Scientist: The target is a STAS/SEC14 domain-containing protein from Pseudomonadota, possibly just one domain of it, and the binder is a nanobody.

Target: MGHTVFLSDCGRFVGCRVHEDVTIERARRFTEDTVAFGKARRITLFLYDVRGARNIETVFHNYRFANEDMARLNVNRAGSVAVVTDPDDHSHDFVETAVRNAGYDVRMFGDYDSAVCWLLTRQRPALGAQQ

Starting nanobody: EVQLVESGGGLVRAGGSLRLSCAASLRTFTYSIVGMGWFRQDPGKEREFVAAIRWSDGSISYPDSVKGRFTISKDNARNAVYLQMNNLKPEDTAVYYCAVLLFNRVSKTFPIYWGQGTQVTVSS

In silico complex, binder last:
């Protein structure tokens, strides 16, 4: 199995640990599974752990993923996504930029704890009225 | 604005070789190249990925159908890519399109431009 979808211990985000190098077909599959898992639980915060997995897909296919596949897979634009990479792994840089430019709240981190910390700041109970 | 000029197609017998060329004419103050590549299309079908090269680190990708037979290379000074196609088979017959993915520094967008296409025909 190329990926593992899980509910965080705190219950506030869904995680996906990616075990294989990323191709567009693998990205579609792990995104679809992760989105479905989160939707069933009404969770809008996601963490993708790609440490040890390189993005080996073309820039053209990564561009299509960001601008076409994410919408087809019903990725929630109101949600937030943290991506955990190895600090020296730059293979995911373009897809993060393309996804962010497509209007999704995504950010990359070099360690798991920083990613979780940021991700939990993105969900606030009903804050719009208290400013 | 941005133009891709393709060349090098033609008719060749099975087992033969062809080399495709593609050069991007663009304003370097406005654009940087993210990647370039080649796609091919049979009539009535969607374009199929053939080869791509990432500009930043030179990473190269091929589908299994051409791996070991086709080689993509780039020339940074000319904003060009080349596709060396060896051991050609009749199933490689298609119109071959060059593509460039750019970053536009002014608009902050990632436009894709396509060449006019060049016919490659591989006869038995």
């Amino acid at each position: 199995m190329g990926h593992t979808v899980f509910l965080s211990d705190c219950g506030r985000f869904v995680g996906c640990r990616v075990h294989e190098d990323v191709t567009i077909e693998r990205a579609r599959r792990f995104t679809e599974d992760t989105v479905a898992f989160g939707k069933a639980r009404r969770i809008t915060l996601f963490l993708y752990d790609v440490r040890g997995a390189r993005n080996i897909e073309t820039v053209f296919h990564n561009y299509r993923f960001a601008n076409e596949d994410m919408a087809r897979l019903n990725v929630n634009r109101a949600g937030s996504v943290a991506v955990v990479t190895d600090p020296d792994d730059h293979s995911h840089d373009f897809v993060e930029t393309a996804v962010r430019n497509a209007g999704y709240d995504v950010r990359m981190f070099g360690d798991y704890d920083s990613a979780v910390c940021w991700l939990l700041t993105r969900q606030r109970p009903a804050l719009g009225a208290q400013q | 604005e941005v133009q891709l000029v393709e060349s090098g197609g033609g008719l060749v017998r099975a087992g033969g070789s062809l080399r495709l060329s593609c050069a991007a004419s663009l304003r370097t103050f406005t654009y940087s190249i993210v990647g370039m590549g080649w796609f091919r299309q049979d009539p009535g079908k969607e374009r199929e990925f053939v080869a791509a090269i990432r500009w930043s680190d030179g990473s190269i990708s091929y589908p299994d159908s051409v791996k070991g037979r086709f080689t993509i290379s780039k020339d940074n000074a000319r904003n060009a890519v080349y596709l060396q196609m060896n051991n050609l088979k009749p199933e490689d017959t298609a119109v071959y399109y060059c593509a460039v993915l750019l970053f536009n520094r002014v608009s902050k967008t990632f436009p894709i431009y396509w060449g006019q296409g060049t016919q490659v025909t591989v006869s038995s």

Where is the site?

Colleague: It spans a target loop, Asn55 to Thr58, and helical residues including Val59, Phe60, Tyr63, Phe94 and Asn101. Numbering is sequential along each chain, with no antibody scheme. All structures and binding effects here are computed, not measured.

Scientist: In the binder's CDR1, Val34 rests against target Val59 and Phe94. True or false: Val34→Met would boost affinity.

Colleague: False; predicted affinity falls sharply. No reliable binding pose emerges, so perhaps the longer side chain is hard to accommodate in this design.

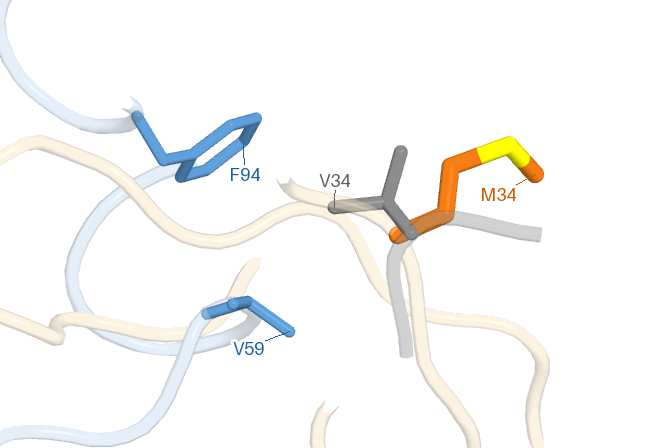
Val34→Met overlaid on the earlier pose near target Val59 and Phe94, with the old side chain gray, the new orange and the target blue. Throughout, dashed lines are the polar contacts of just the one model drawn; some don't hold up in repeat predictions, and the text doesn't count them.

Scientist: Ser61, in CDR2, grazes target Ile56 and Thr58. What does Val34→Met/Ser61→Arg do to the strength of the complex?

Colleague: It weakens it greatly in the prediction. The pose is again uncertain, so arginine does not rescue the methionine.

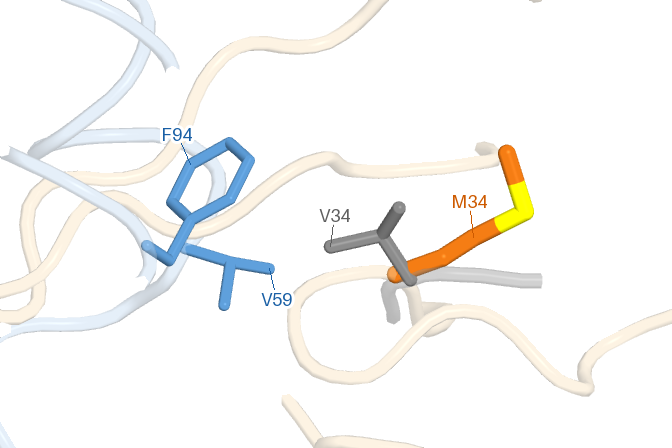
Val34→Met overlaid on the earlier pose, near target Val59 and Phe94.

Scientist: Gly35 brushes target Val59 and Phe60, Ala52 contacts target Thr58 and Phe60, and Ala99 also meets that ring. Would ordering Gly35→Lys/Ala52→Gly/Ala99→Leu give me a better binder?

Colleague: No, a far worse one is predicted, with no dependable pose. All three swaps reshape the space around target Phe60, and lysine may bury a charge, but their effects can't be separated.

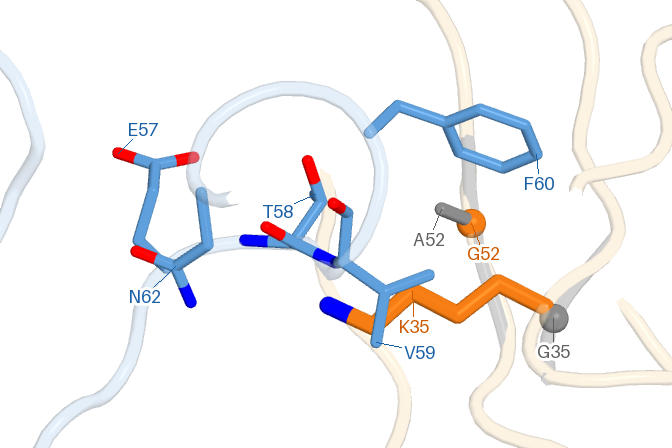
Gly35→Lys/Ala52→Gly overlaid on the earlier pose, around target Thr58, Val59 and Phe60.

Scientist: The reference, our best design so far, is still the start. Would replacing it with Val34→Trp, facing target Val59 and Phe94, improve our hit?

Colleague: No, the model shows a setback and can't place the binder confidently. The indole may be too bulky there.

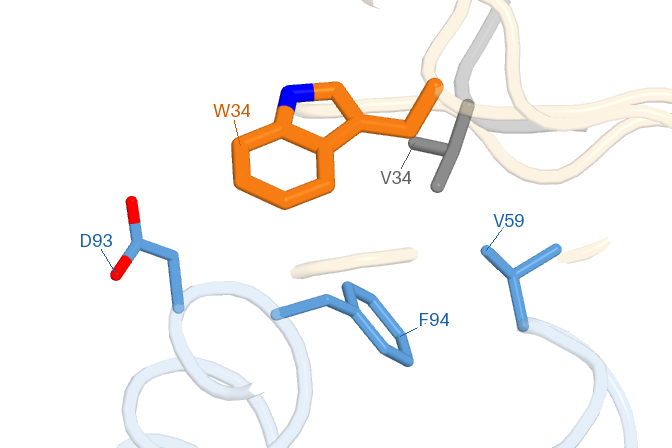
Val34→Trp with target Val59, Asp93 and Phe94.

Scientist: In CDR2, Ser56 and Ile60 make no lasting contact, while Ser61 skims the target loop. What is the expected outcome of Ser56→Asn/Ile60→Thr/Ser61→Arg?

Colleague: Probably improved binding, and this becomes the reference. Arg61 packs against target Glu57 and Thr58 and forms a salt bridge with the glutamate. Binder Arg54 gains a hydrogen bond to target Asn55 but leaves target Val59. Charge pairing is a plausible reason, though the other two swaps, still without steady contacts, may contribute.

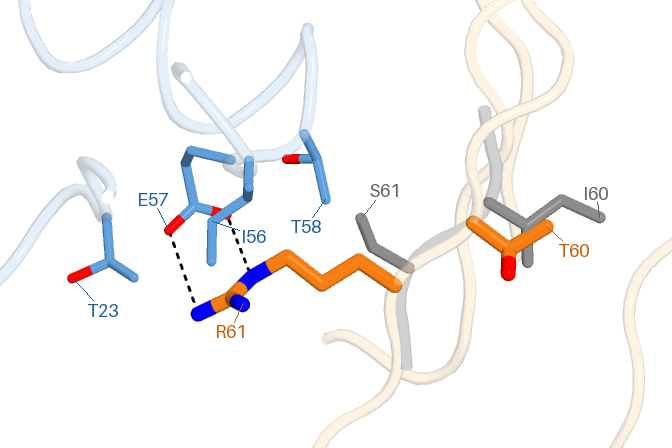
Ser61→Arg and Ile60→Thr with target Ile56, Glu57 and Thr58.

Scientist: Ala52 sits against target Thr58 and Phe60, and Arg54 hydrogen-bonds to target Asn55 and the loop's backbone. True or false: Ala52→Leu/Arg54→Glu would raise affinity.

Colleague: False; modelled affinity plunges, and no clear pose remains. Leucine may crowd the ring, while glutamate can't donate arginine's hydrogen bonds and may repel target Glu57.

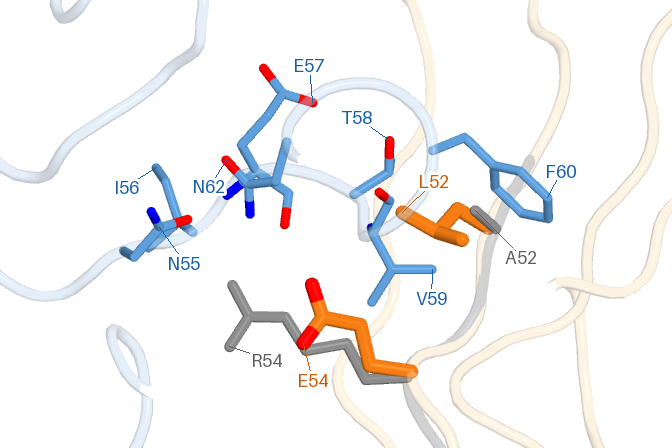
Arg54→Glu/Ala52→Leu overlaid on the earlier pose, along target Asn55 to Phe60.

Scientist: Binder Ala52 and Ala99 both touch target Phe60. How does Ala52→Ile/Ala99→Gly affect the complex?

Colleague: It is predicted to be much weaker, with an unresolved pose. Adding bulk at one position and removing it at the other may spoil a close fit.

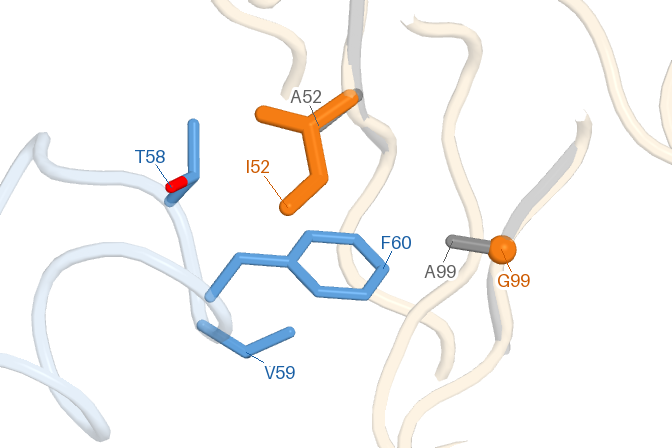
Ala52→Ile/Ala99→Gly overlaid on the earlier pose, around target Thr58, Val59 and Phe60.

Scientist: Pro111, in CDR3, has no steady partner on the target. Would ordering Pro111→Gly get me a better binder?

Colleague: Yes, a better one by prediction, so it is the new reference. Gly111 just reaches target Tyr63, and binder Phe110 adds contact with target Ala98, though binder Arg54 loses a hydrogen bond to target Asn55. A freer backbone may let CDR3 settle against the helices.

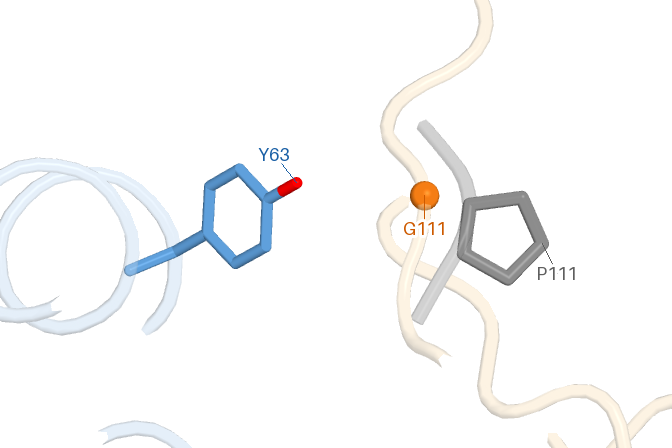
Pro111→Gly beside target Tyr63.

Scientist: Gly37 lightly touches target Phe60, Ala99 packs against it, and Thr109 grazes target Asn101. Would moving to Gly37→Pro/Ala99→Tyr/Thr109→Phe improve our hit?

Colleague: No, it's a large computed setback, without a trustworthy pose. Proline could distort the strand and tyrosine could take the space that target Phe60 needs, but no swap is isolated.

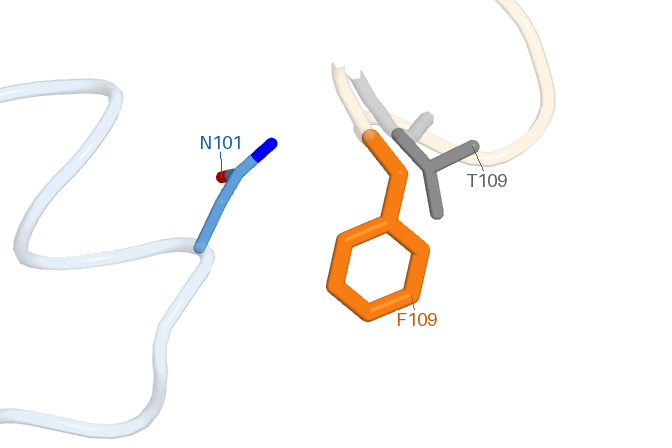
Thr109→Phe overlaid on the earlier pose, near target Asn101.

Scientist: Gly35 lies just beside target Val59 and Phe60, and Phe103 has no consistent contact. What should we expect from Gly35→Tyr/Phe103→His?

Colleague: Probably much diminished binding, with the pose in doubt. I suspect there is no room for a ring where the glycine sits, although histidine might also alter CDR3.

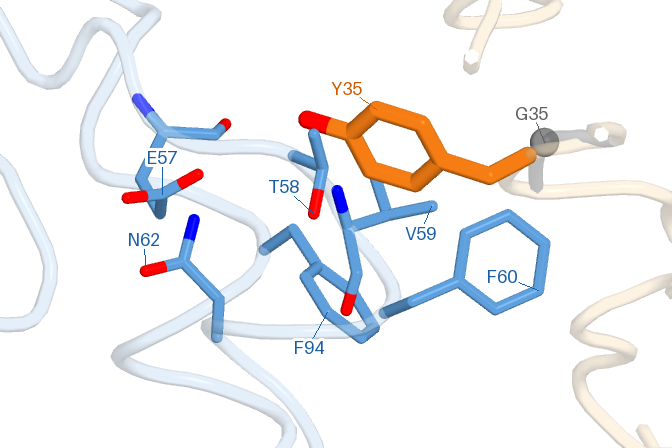
Gly35→Tyr overlaid on the earlier pose, near target Val59, Phe60 and Phe94.

Scientist: Val34 still contacts target Val59 and Phe94, while Ser59 in CDR2 holds no steady contact. True or false: Val34→Met/Ser59→Leu would boost affinity.

Colleague: True, predicted affinity goes up, and both swaps enter the reference. Met34 keeps valine's partners, and Leu59 makes a new hydrophobic contact with target Ile56. Binder Arg61 now hydrogen-bonds to that isoleucine's backbone, and binder Arg54 returns to target Val59. Methionine fared badly earlier, so its effect seems to depend on context. Leucine may supply the gain, but it isn't tested alone.

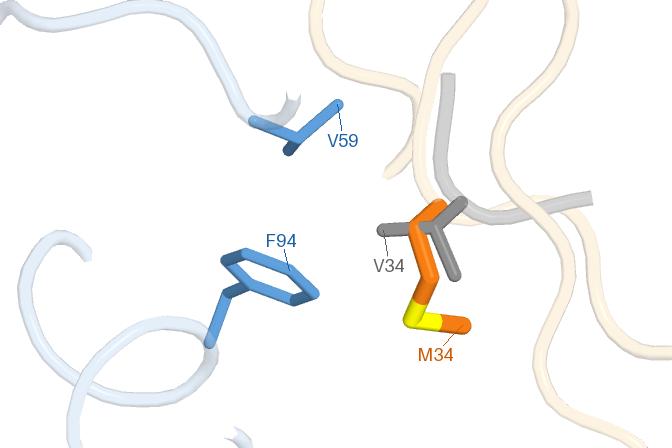
Val34→Met with target Val59 and Phe94.

Scientist: Gly35 borders target Val59 and Phe60, Asp57 has no stable contact, and Leu59 leans on target Ile56. What does Gly35→Ile/Asp57→Glu/Leu59→Arg do to the complex?

Colleague: It weakens it severely in the model, leaving no convincing pose. Isoleucine may crowd the target surface, and charged arginine is a poorer match than leucine for target Ile56.

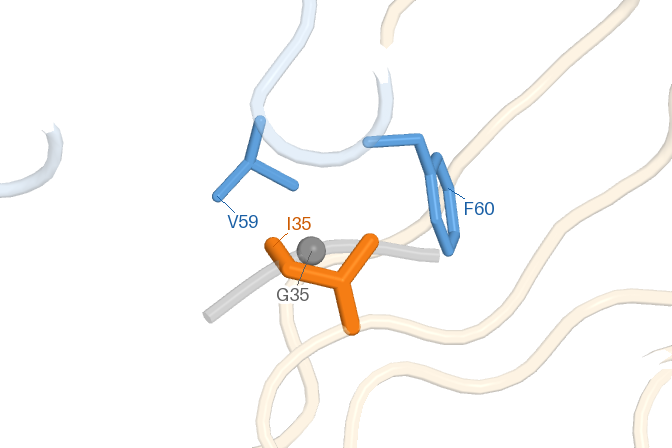
Gly35→Ile beside target Val59 and Phe60.

Scientist: Met34 contacts target Val59 and Phe94, Gly35 skims target Val59 and Phe60, and Arg61 bonds to target Ile56 and Glu57. Is Met34→Phe/Gly35→Phe/Arg61→Leu a better binder to order?

Colleague: No, it is expected to be far worse, and its placement is unreliable. Leucine can form neither the salt bridge nor the hydrogen bond, and two adjacent rings may overfill the interface.

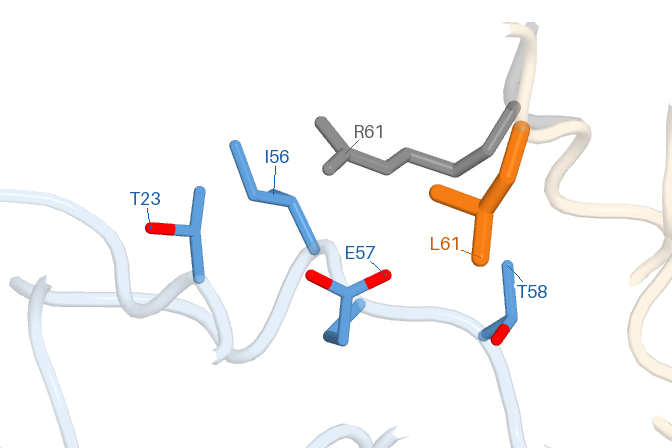
Arg61→Leu overlaid on the earlier pose, near target Ile56, Glu57 and Thr58.

Scientist: In CDR3, Lys108 brushes target Asn101, and Ile112 contacts target Phe60 and Tyr63. Would trading the reference for Lys108→Asn/Ile112→Leu improve our hit?

Colleague: No, it's predicted to be a lateral change, so the reference stays. The backbone of Asn108 hydrogen-bonds to target Asn101, while Leu112 keeps target Phe60 but loses Tyr63. Gain and loss may cancel.

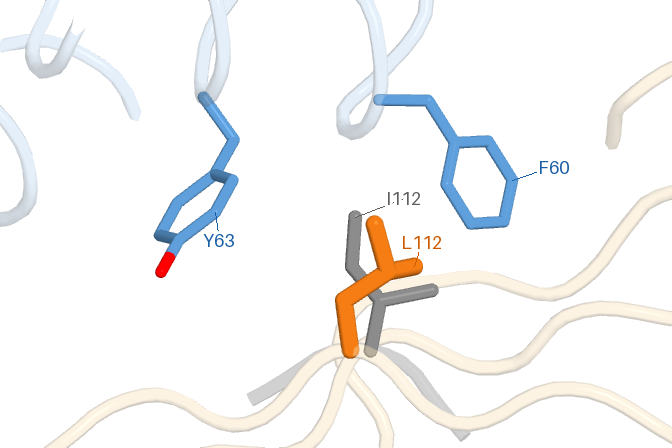
Ile112→Leu with target Phe60 and Tyr63.

Scientist: Leu101, in CDR3, nestles among target Val59, Phe60, Tyr63 and Phe94. Asp57 has no steady partner, and Thr109 grazes target Asn101. What is the expected outcome of Asp57→Gln/Leu101→Ile/Thr109→Tyr?

Colleague: Probably diminished binding. Ile101 keeps leucine's partners, Gln57 finds none, and Tyr109 packs against target Asn101, which binder Phe110 now misses. Binder Arg54 regains a hydrogen bond to target Asn55, but it and binder Met34 both lose target Val59. Isoleucine's branching closer to the backbone may disturb its neighbours.

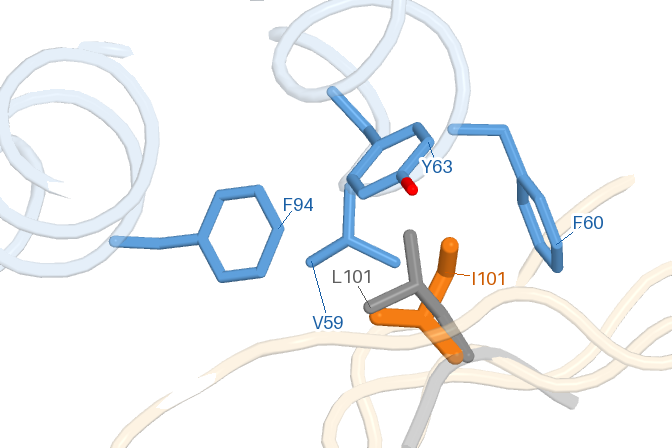
Leu101→Ile among target Val59, Phe60, Tyr63 and Phe94.

Scientist: Starting again from Asp57, without steady contacts, and Leu101 in its hydrophobic cluster, true or false: Asp57→Phe/Leu101→Ile would raise affinity.

Colleague: False; computed affinity goes down. Phe57 reaches target His90 and Ser91, and binder Arg54 adds hydrogen bonds to target Asn55 and the Ser91 backbone. Ile101 keeps the same partners, yet binder Met34 and Arg54 again lose target Val59. That points to isoleucine, although both variants also remove binder Asp57.

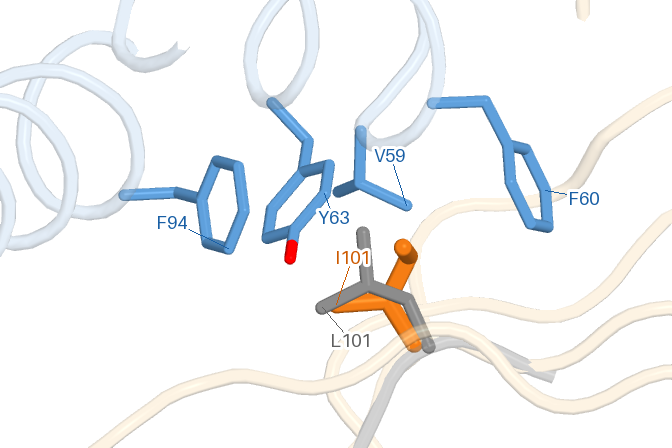
Leu101→Ile with target Val59, Phe60, Tyr63 and Phe94.

Scientist: Which design comes out best overall?

Colleague: The one carrying Val34→Met/Ser56→Asn/Ser59→Leu/Ile60→Thr/Ser61→Arg/Pro111→Gly. It is predicted to bind far better than the start, with a confidently modelled interface.

Final nanobody: EVQLVESGGGLVRAGGSLRLSCAASLRTFTYSIMGMGWFRQDPGKEREFVAAIRWNDGLTRYPDSVKGRFTISKDNARNAVYLQMNNLKPEDTAVYYCAVLLFNRVSKTFGIYWGQGTQVTVSS

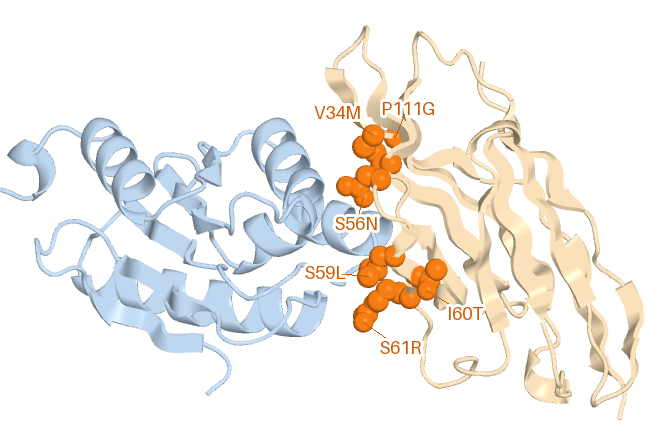
The final complex, with the target pale blue, the binder pale orange and side chains that differ from the start as orange spheres.

Scientist: So what does this target want from a binder?

Colleague: The predictions favor hydrophobic cover for its helices. Binder Leu101 sits at the centre, with Met34, Phe110 and Ile112 around it, while framework Phe39 meets target Phe60 and framework Phe49 meets target Thr58 and His61. Along the target loop, they favor binder Arg54 and Arg61 for hydrogen bonds, Arg61 also for pairing with target Glu57, and Leu59 against target Ile56. Flexible glycine suits binder position 111.

Near target Phe60, they favor keeping binder Gly35, Gly37, Ala52 and Ala99. Every variant altering those fares far worse, though always with several swaps at once. They also argue against aromatic rings at binder position 34, losing either arginine, and gaining peripheral contacts at the cost of packing on target Val59.